# Side-chain swaps in a minibinder against a SET domain-containing protein

Target, a SET domain-containing protein from Verrucomicrobiales: MAETDRTDCFQVAKNEHGERATYSRFAFSSGEQIYKIRGEACSQRSRESIQVAPGQHVEDAYALYLNHSFTPNLRLDGRLFFAARDIEPGEELTFNYLETESRISAPFVCHETGRPVSSNECTPPEQ

Starting minibinder, 85 residues: QSYEERAEKIVKSLKPIEIYPSRKEFVKKHKGYVLYGNLPPFGMENGNLYQFYEDKDGNVVVVVTTPDGKAYVYKLTKEEIKLLQ

Co-folded model of the target and the binder:
Amino acid sequence: MAETDRTDCFQVAKNEHGERATYSRFAFSSGEQIYKIRGEACSQRSRESIQVAPGQHVEDAYALYLNHSFTPNLRLDGRLFFAARDIEPGEELTFNYLETESRISAPFVCHETGRPVSSNECTPPEQ
Amino acid sequence: QSYEERAEKIVKSLKPIEIYPSRKEFVKKHKGYVLYGNLPPFGMENGNLYQFYEDKDGNVVVVVTTPDGKAYVYKLTKEEIKLLQ
């Protein structure tokens, strides 16, 4: 297994839409573990946190720039990001927020699909 | 002058060495390239995305992806890389 706490795998920069995005430096194979979210879990959600379990939210300096996609190339399981498909160098890294976030505090519209990303579409980890 | 403006100016003075229907096709053809860690990617207002790749021999190219998805490849000299760092 590759080292789970690698930060040299990512480059964060403004994309062509003026938004911050995270790009893969390297190729990864489907199923490969790419990154482990680090930091203390808090019960309070923030705009920069990622939900890793019911009632557990972590602010990670590198993962906070990962954008949402309905057709993502990453899958989040607990604190672990896996490649959901083969990833090539230069590809933007994304995951589906609605699979792990019980609530979307600041709803927005997905650039790719025009679909809203909102709490009405979330499946809470626990009701 | 910003890094993005300097890089765009250099690229505008060059001719592409290759053109691909997509960035994915560039990567497929050039499997030894990874993103160059010392020159971060950036997007310009016109929708062009600049990404710098390095091969194992230290050759650096910039791949400019235009809004239609085409990828234009430009080779950078060591002097040009230095001007950007």

The target's site combines strand residues, including Gln11, Ala13, Lys14 and Tyr23, with loop residues Arg25, Phe26 and Glu88 to Gly90. The binder meets it with a helix, a long loop and two strands.

All structures and outcomes here are computed, so read every binding effect as a prediction. Each mutant is compared with its parent, the best design so far.

## P40N

Problem: Is P40N predicted to compromise recognition of the target?

Solution: Yes, severely. The binder's loop residue Pro40 only grazes target Gln11, yet the mutant cannot be placed reliably on the target. So slight a contact does not explain the loss.

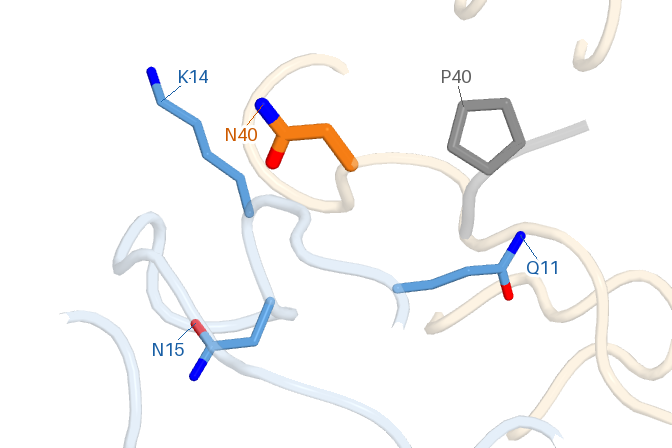
P40N laid onto the parent's pose, with the old side chain gray, the new one orange, and target Gln11, Lys14 and Asn15 blue. The close-ups each come from a single predicted structure, whose polar contacts are dashed; a bond that most other predictions lack is treated as absent in the text.

## R23E+L35F

Problem: Imagine the parent altered only by R23E+L35F. How would its predicted affinity compare?

Solution: It would be far lower. The parent's helical Arg23 forms a salt bridge with target Glu88, while its loop residue Leu35 nestles against target Gln11, Arg25 and Gly90. The mutant has no dependable binding mode. Charge repulsion, a bulkier ring or both could be responsible.

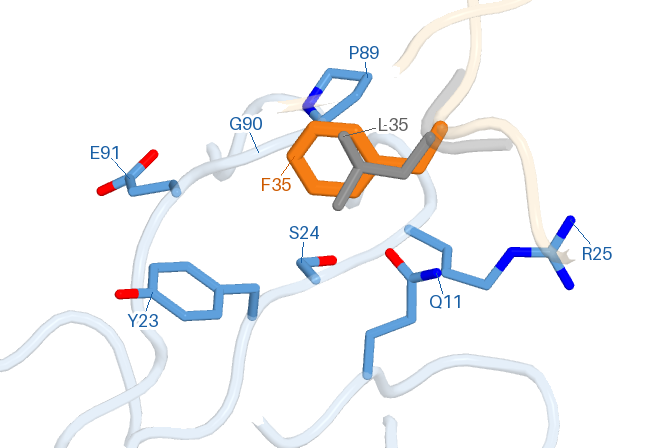
L35F laid onto the parent's pose, with target residues including Gln11, Arg25 and Gly90.

## F42K

Problem: Categorize the predicted effect of F42K: affinity-enhancing, affinity-reducing or affinity-neutral.

Solution: Strongly affinity-reducing in the model. The binder's strand residue Phe42 brushes target Lys14, and with lysine no convincing complex emerges. Bringing two positive charges together is a plausible cause.

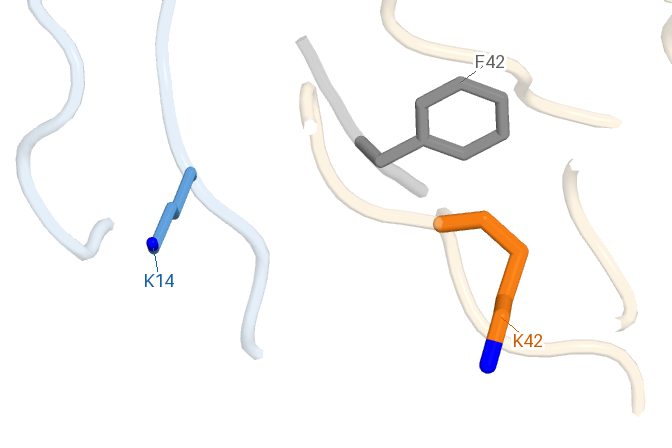
F42K beside target Lys14.

## R23K

Problem: Would R23K be expected to mature affinity?

Solution: No, it sharply erodes predicted affinity. Besides pairing with target Glu88, the binder's Arg23 hydrogen-bonds to the backbone of target Pro89 and rests against Gly90. Lysine keeps the charge but leaves docking uncertain, suggesting that arginine's reach and broad hydrogen-bonding head matter too.

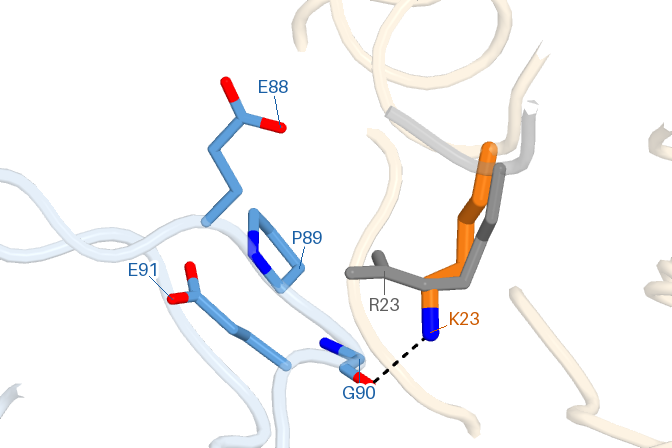
R23K with target Glu88, Pro89, Gly90 and Glu91.

## N38K

Problem: In your view, does N38K make the modeled binder stick better?

Solution: Yes, predicted binding improves, and N38K is carried forward. Neither asparagine nor lysine at this loop position keeps a lasting contact with the target, so the contacts leave the gain unexplained.

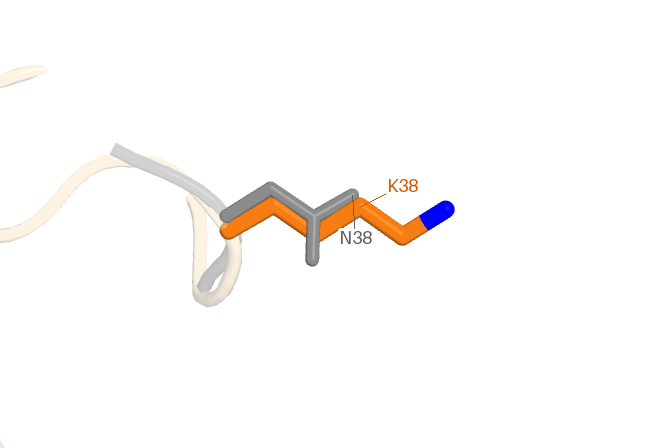
N38K, with no target residue close enough to draw.

## K24F+L49R

Problem: If K24F+L49R were made, would it be expected to lose its grip?

Solution: Yes, its predicted grip loosens greatly. In this parent, helical Lys24 lies near the like-charged target Arg85, and the binder's strand residue Leu49 skims target Glu16 and Tyr23. Removing that repulsion and offering Glu16 a positive partner sound helpful, yet the mutant finds no reliable placement. Neither swap can be blamed individually.

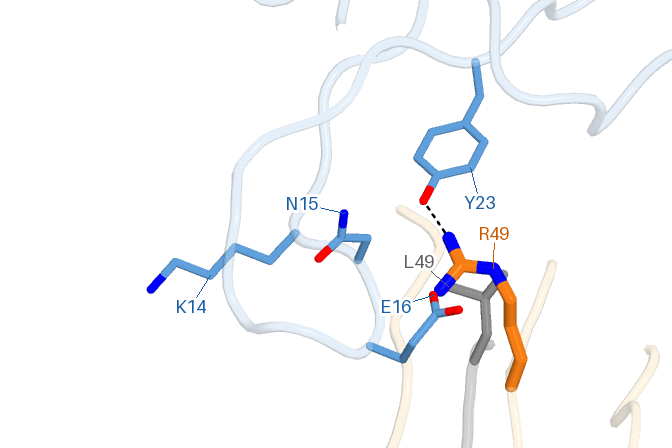
L49R with target Lys14, Asn15, Glu16 and Tyr23.

## P40D

Problem: Does P40D compromise modeled recognition of the target?

Solution: No, predicted recognition is essentially unaffected, and the parent stays. The binder's Asp40 grazes target Gln11 just as proline does. Proline is evidently dispensable in this parent, so lost ring rigidity is a poor explanation for the earlier asparagine result.

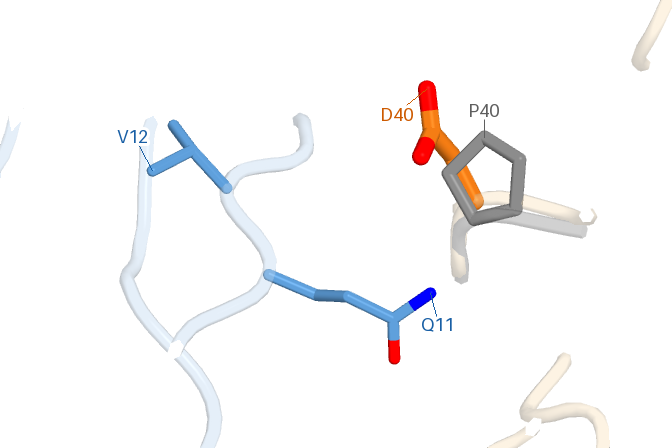
P40D with target Gln11 and Val12.

## Y33V+G37Q

Problem: Picture a mutant differing from the parent only by Y33V+G37Q. How would its affinity be expected to compare?

Solution: Predicted affinity is higher, and both loop swaps are kept. Binder position 33 lightly touches target Pro89 before and after. Where the binder's Gly37 scarcely reaches the target, Gln37 lies against target Arg25 and hydrogen-bonds through its own backbone to target Gln11. These contacts may contribute, but neither swap is tested alone.

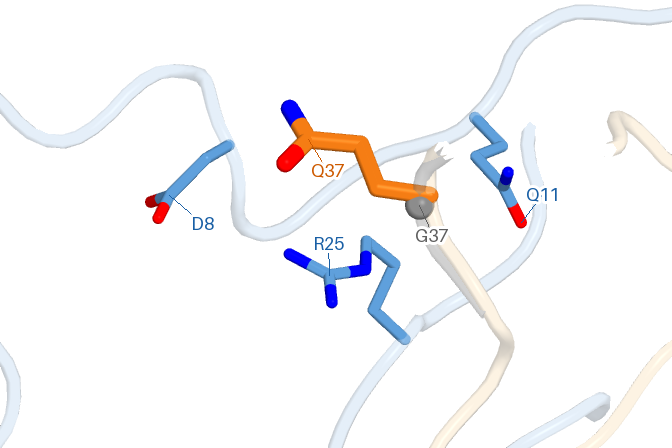
G37Q with target Asp8, Gln11 and Arg25.

## G43T

Problem: Is G43T computed to be affinity-enhancing, affinity-reducing or affinity-neutral?

Solution: Affinity-reducing, by prediction. The binder's strand residue Gly43 makes a backbone-to-backbone hydrogen bond with target Lys14. Threonine still bonds to that backbone, but the binder loses Arg23's salt bridge to target Glu88, Gln37's bond to target Gln11 and Pro41's packing against target Tyr23. Accommodating a branched side chain may shift the whole interface.

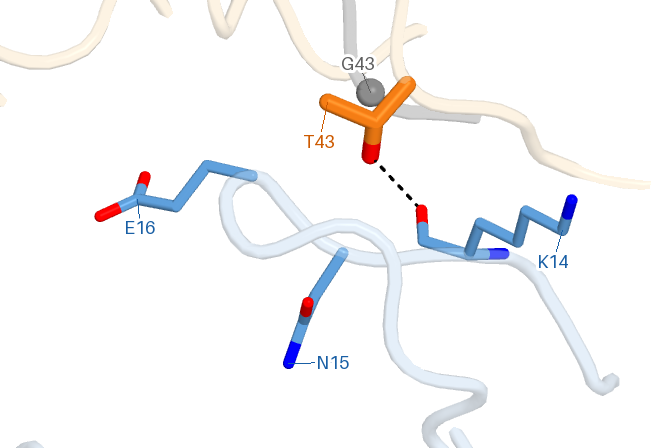
G43T with target Lys14, Asn15 and Glu16.

## V27H

Problem: Would V27H count as affinity-maturing in the model?

Solution: No, predicted affinity erodes badly. The binder's helical Val27 sits against target Glu88 and Pro89. Histidine keeps both contacts and adds a hydrogen bond to Pro89's backbone. However, target Glu88 loses its salt bridge with binder Arg23 and its packing with binder Lys24, and binder Tyr36 stops bonding to target Gln11. The larger ring seems to gain one bond by displacing more valuable interactions.

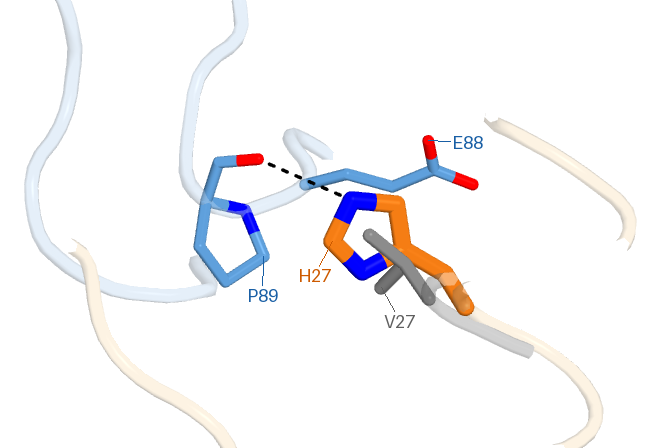
V27H with target Glu88 and Pro89.

## L39Y

Problem: Would you expect L39Y to make the binder stick better?

Solution: No, predicted binding worsens. Either side chain at this loop position only brushes target Gln11, but binder Leu35 no longer rests against that residue in the mutant. The larger tyrosine may disturb the loop's fit.

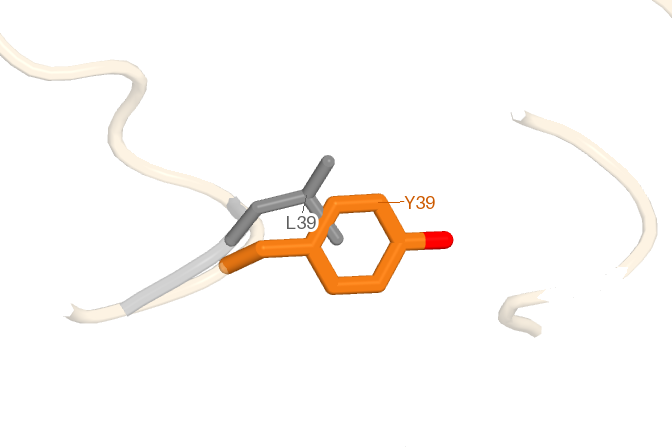
L39Y, with no target residue near enough to show.

## Q51W

Problem: If Q51W were made, would its modeled grip slacken?

Solution: Yes, the predicted grip loosens. The binder's strand residue Gln51 touches target Gly90 and hydrogen-bonds to its backbone. Tryptophan lies against target Tyr23 and Gly90 without that bond. Binder Arg23 gains a bond to Gly90's backbone but loses its salt bridge, while binder Gly43 and Leu49 lose their respective holds on target Lys14 and Tyr23. The added bulk apparently costs more than it contributes.

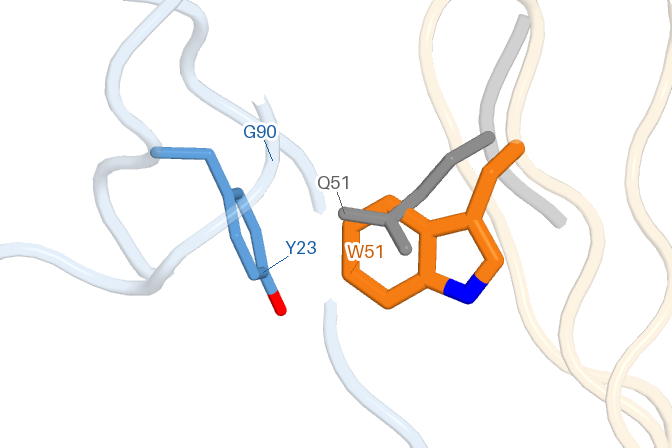
Q51W with target Tyr23 and Gly90.

## L35W

Problem: Is L35W expected to compromise recognition?

Solution: Yes, predicted recognition suffers greatly. The binder's Leu35 fits among target Gln11, Arg25 and Gly90, and its backbone hydrogen-bonds to Arg25. Tryptophan yields no trustworthy complex. This spot is probably too tight for an aromatic ring, which would also fit the earlier double mutant containing L35F.

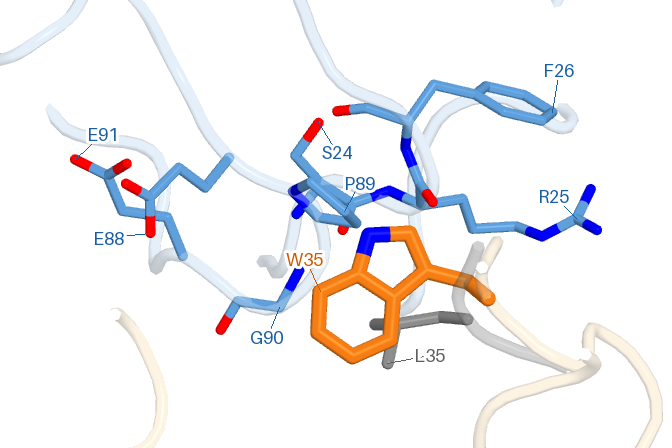
L35W laid onto the parent's pose, with target residues including Arg25, Phe26 and Gly90.

## P40L

Problem: Suppose P40L is the only difference from the parent. How does computed affinity compare?

Solution: It is comparable, and the swap is not kept. The binder's Leu40 meets target Gln11 more fully than proline does, but binder Gln37 loses its backbone bond to that same residue. The two effects may cancel.

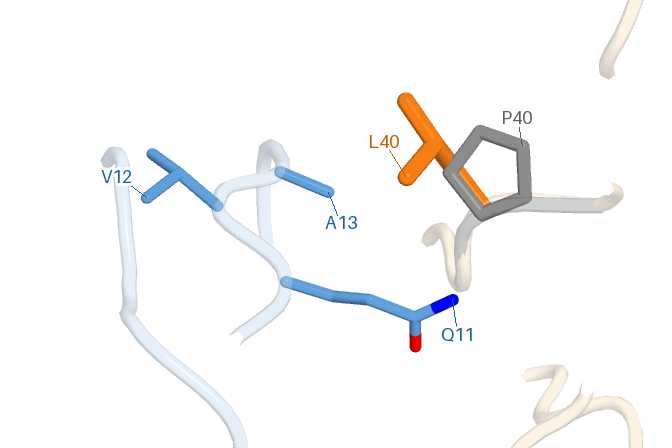
P40L with target Gln11, Val12 and Ala13.

## F42V

Problem: Classify the modeled effect of F42V on affinity: enhancing, reducing or neutral.

Solution: It enhances predicted affinity and joins the parent. Like phenylalanine, the binder's Val42 only skims target Lys14, and binder Gln51 even loses its packing against target Gly90, so contacts do not explain the gain. Valine's preference for strands may help, without the positive charge lysine brings here.

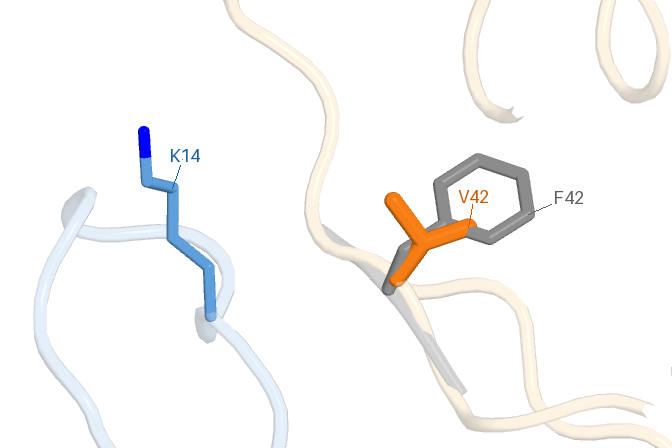
F42V beside target Lys14.

## T77S+L83A

Problem: Is T77S+L83A predicted to mature affinity?

Solution: No, computed affinity stays about flat, and the parent is retained. Binder positions 77, in a loop, and 83, in a helix, make no persistent target contact before or after, which probably explains their tolerance.

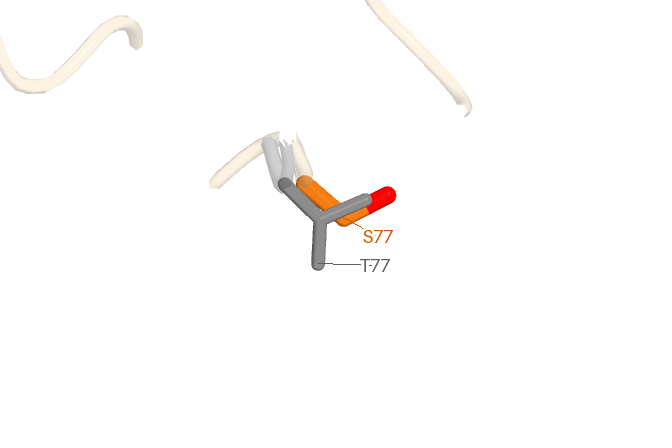
T77S, with no target residue within drawing range.

## Y36S+Y74K

Problem: What is your prediction: does Y36S+Y74K make the binder stick better?

Solution: No, modeled binding stays roughly where it is, and neither swap is kept. The binder's loop residue 36 bonds to target Gln11 through its backbone, which serine preserves. Its strand residue 74 has no lasting target contact either way. Binder Leu35 loses its packing against target Gln11, with little net effect.

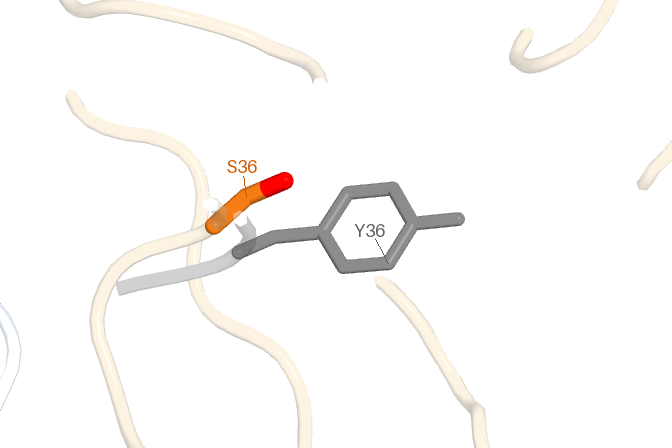
Y36S, with no target residue close enough to appear.

## The resulting design

The best design carries Y33V+G37Q+N38K+F42V and is predicted to bind far better than the starting one.

Its sequence: QSYEERAEKIVKSLKPIEIYPSRKEFVKKHKGVVLYQKLPPVGMENGNLYQFYEDKDGNVVVVVTTPDGKAYVYKLTKEEIKLLQ

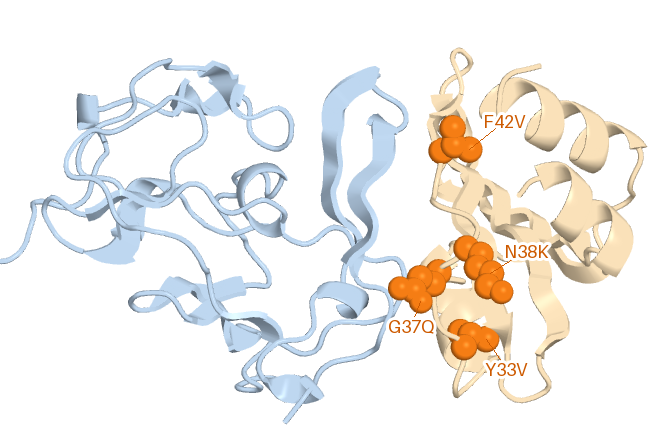
The final complex, with the target pale blue, the binder pale orange and the side chains of Y33V+G37Q+N38K+F42V as orange spheres.

## What this target wants

At the target's Glu88 to Gly90 loop, the predictions favor arginine at binder position 23, compact valine at 27, and side chains that hydrogen-bond to the target's backbone, as binder Gln51 and Tyr53 do.

Around target Gln11 and Arg25, they favor leucine at binder position 35 and backbone hydrogen bonds from positions 35 to 37, with Gln37 supported only alongside Val33. Nonpolar binder side chains add packing: Val34 against target Phe26, and Pro41 and Leu49 against target Tyr23. Near target Lys14, the binder does best with Val42 and a backbone-bonded Gly43. Binder Lys38 is also favored, though it has no steady partner.

The predictions argue against lysine at binder positions 23 and 42, asparagine at 40, and the bulkier side chains tried at 27, 35, 39, 43 and 51. They favor new contacts that leave the existing salt bridge and backbone bonds intact.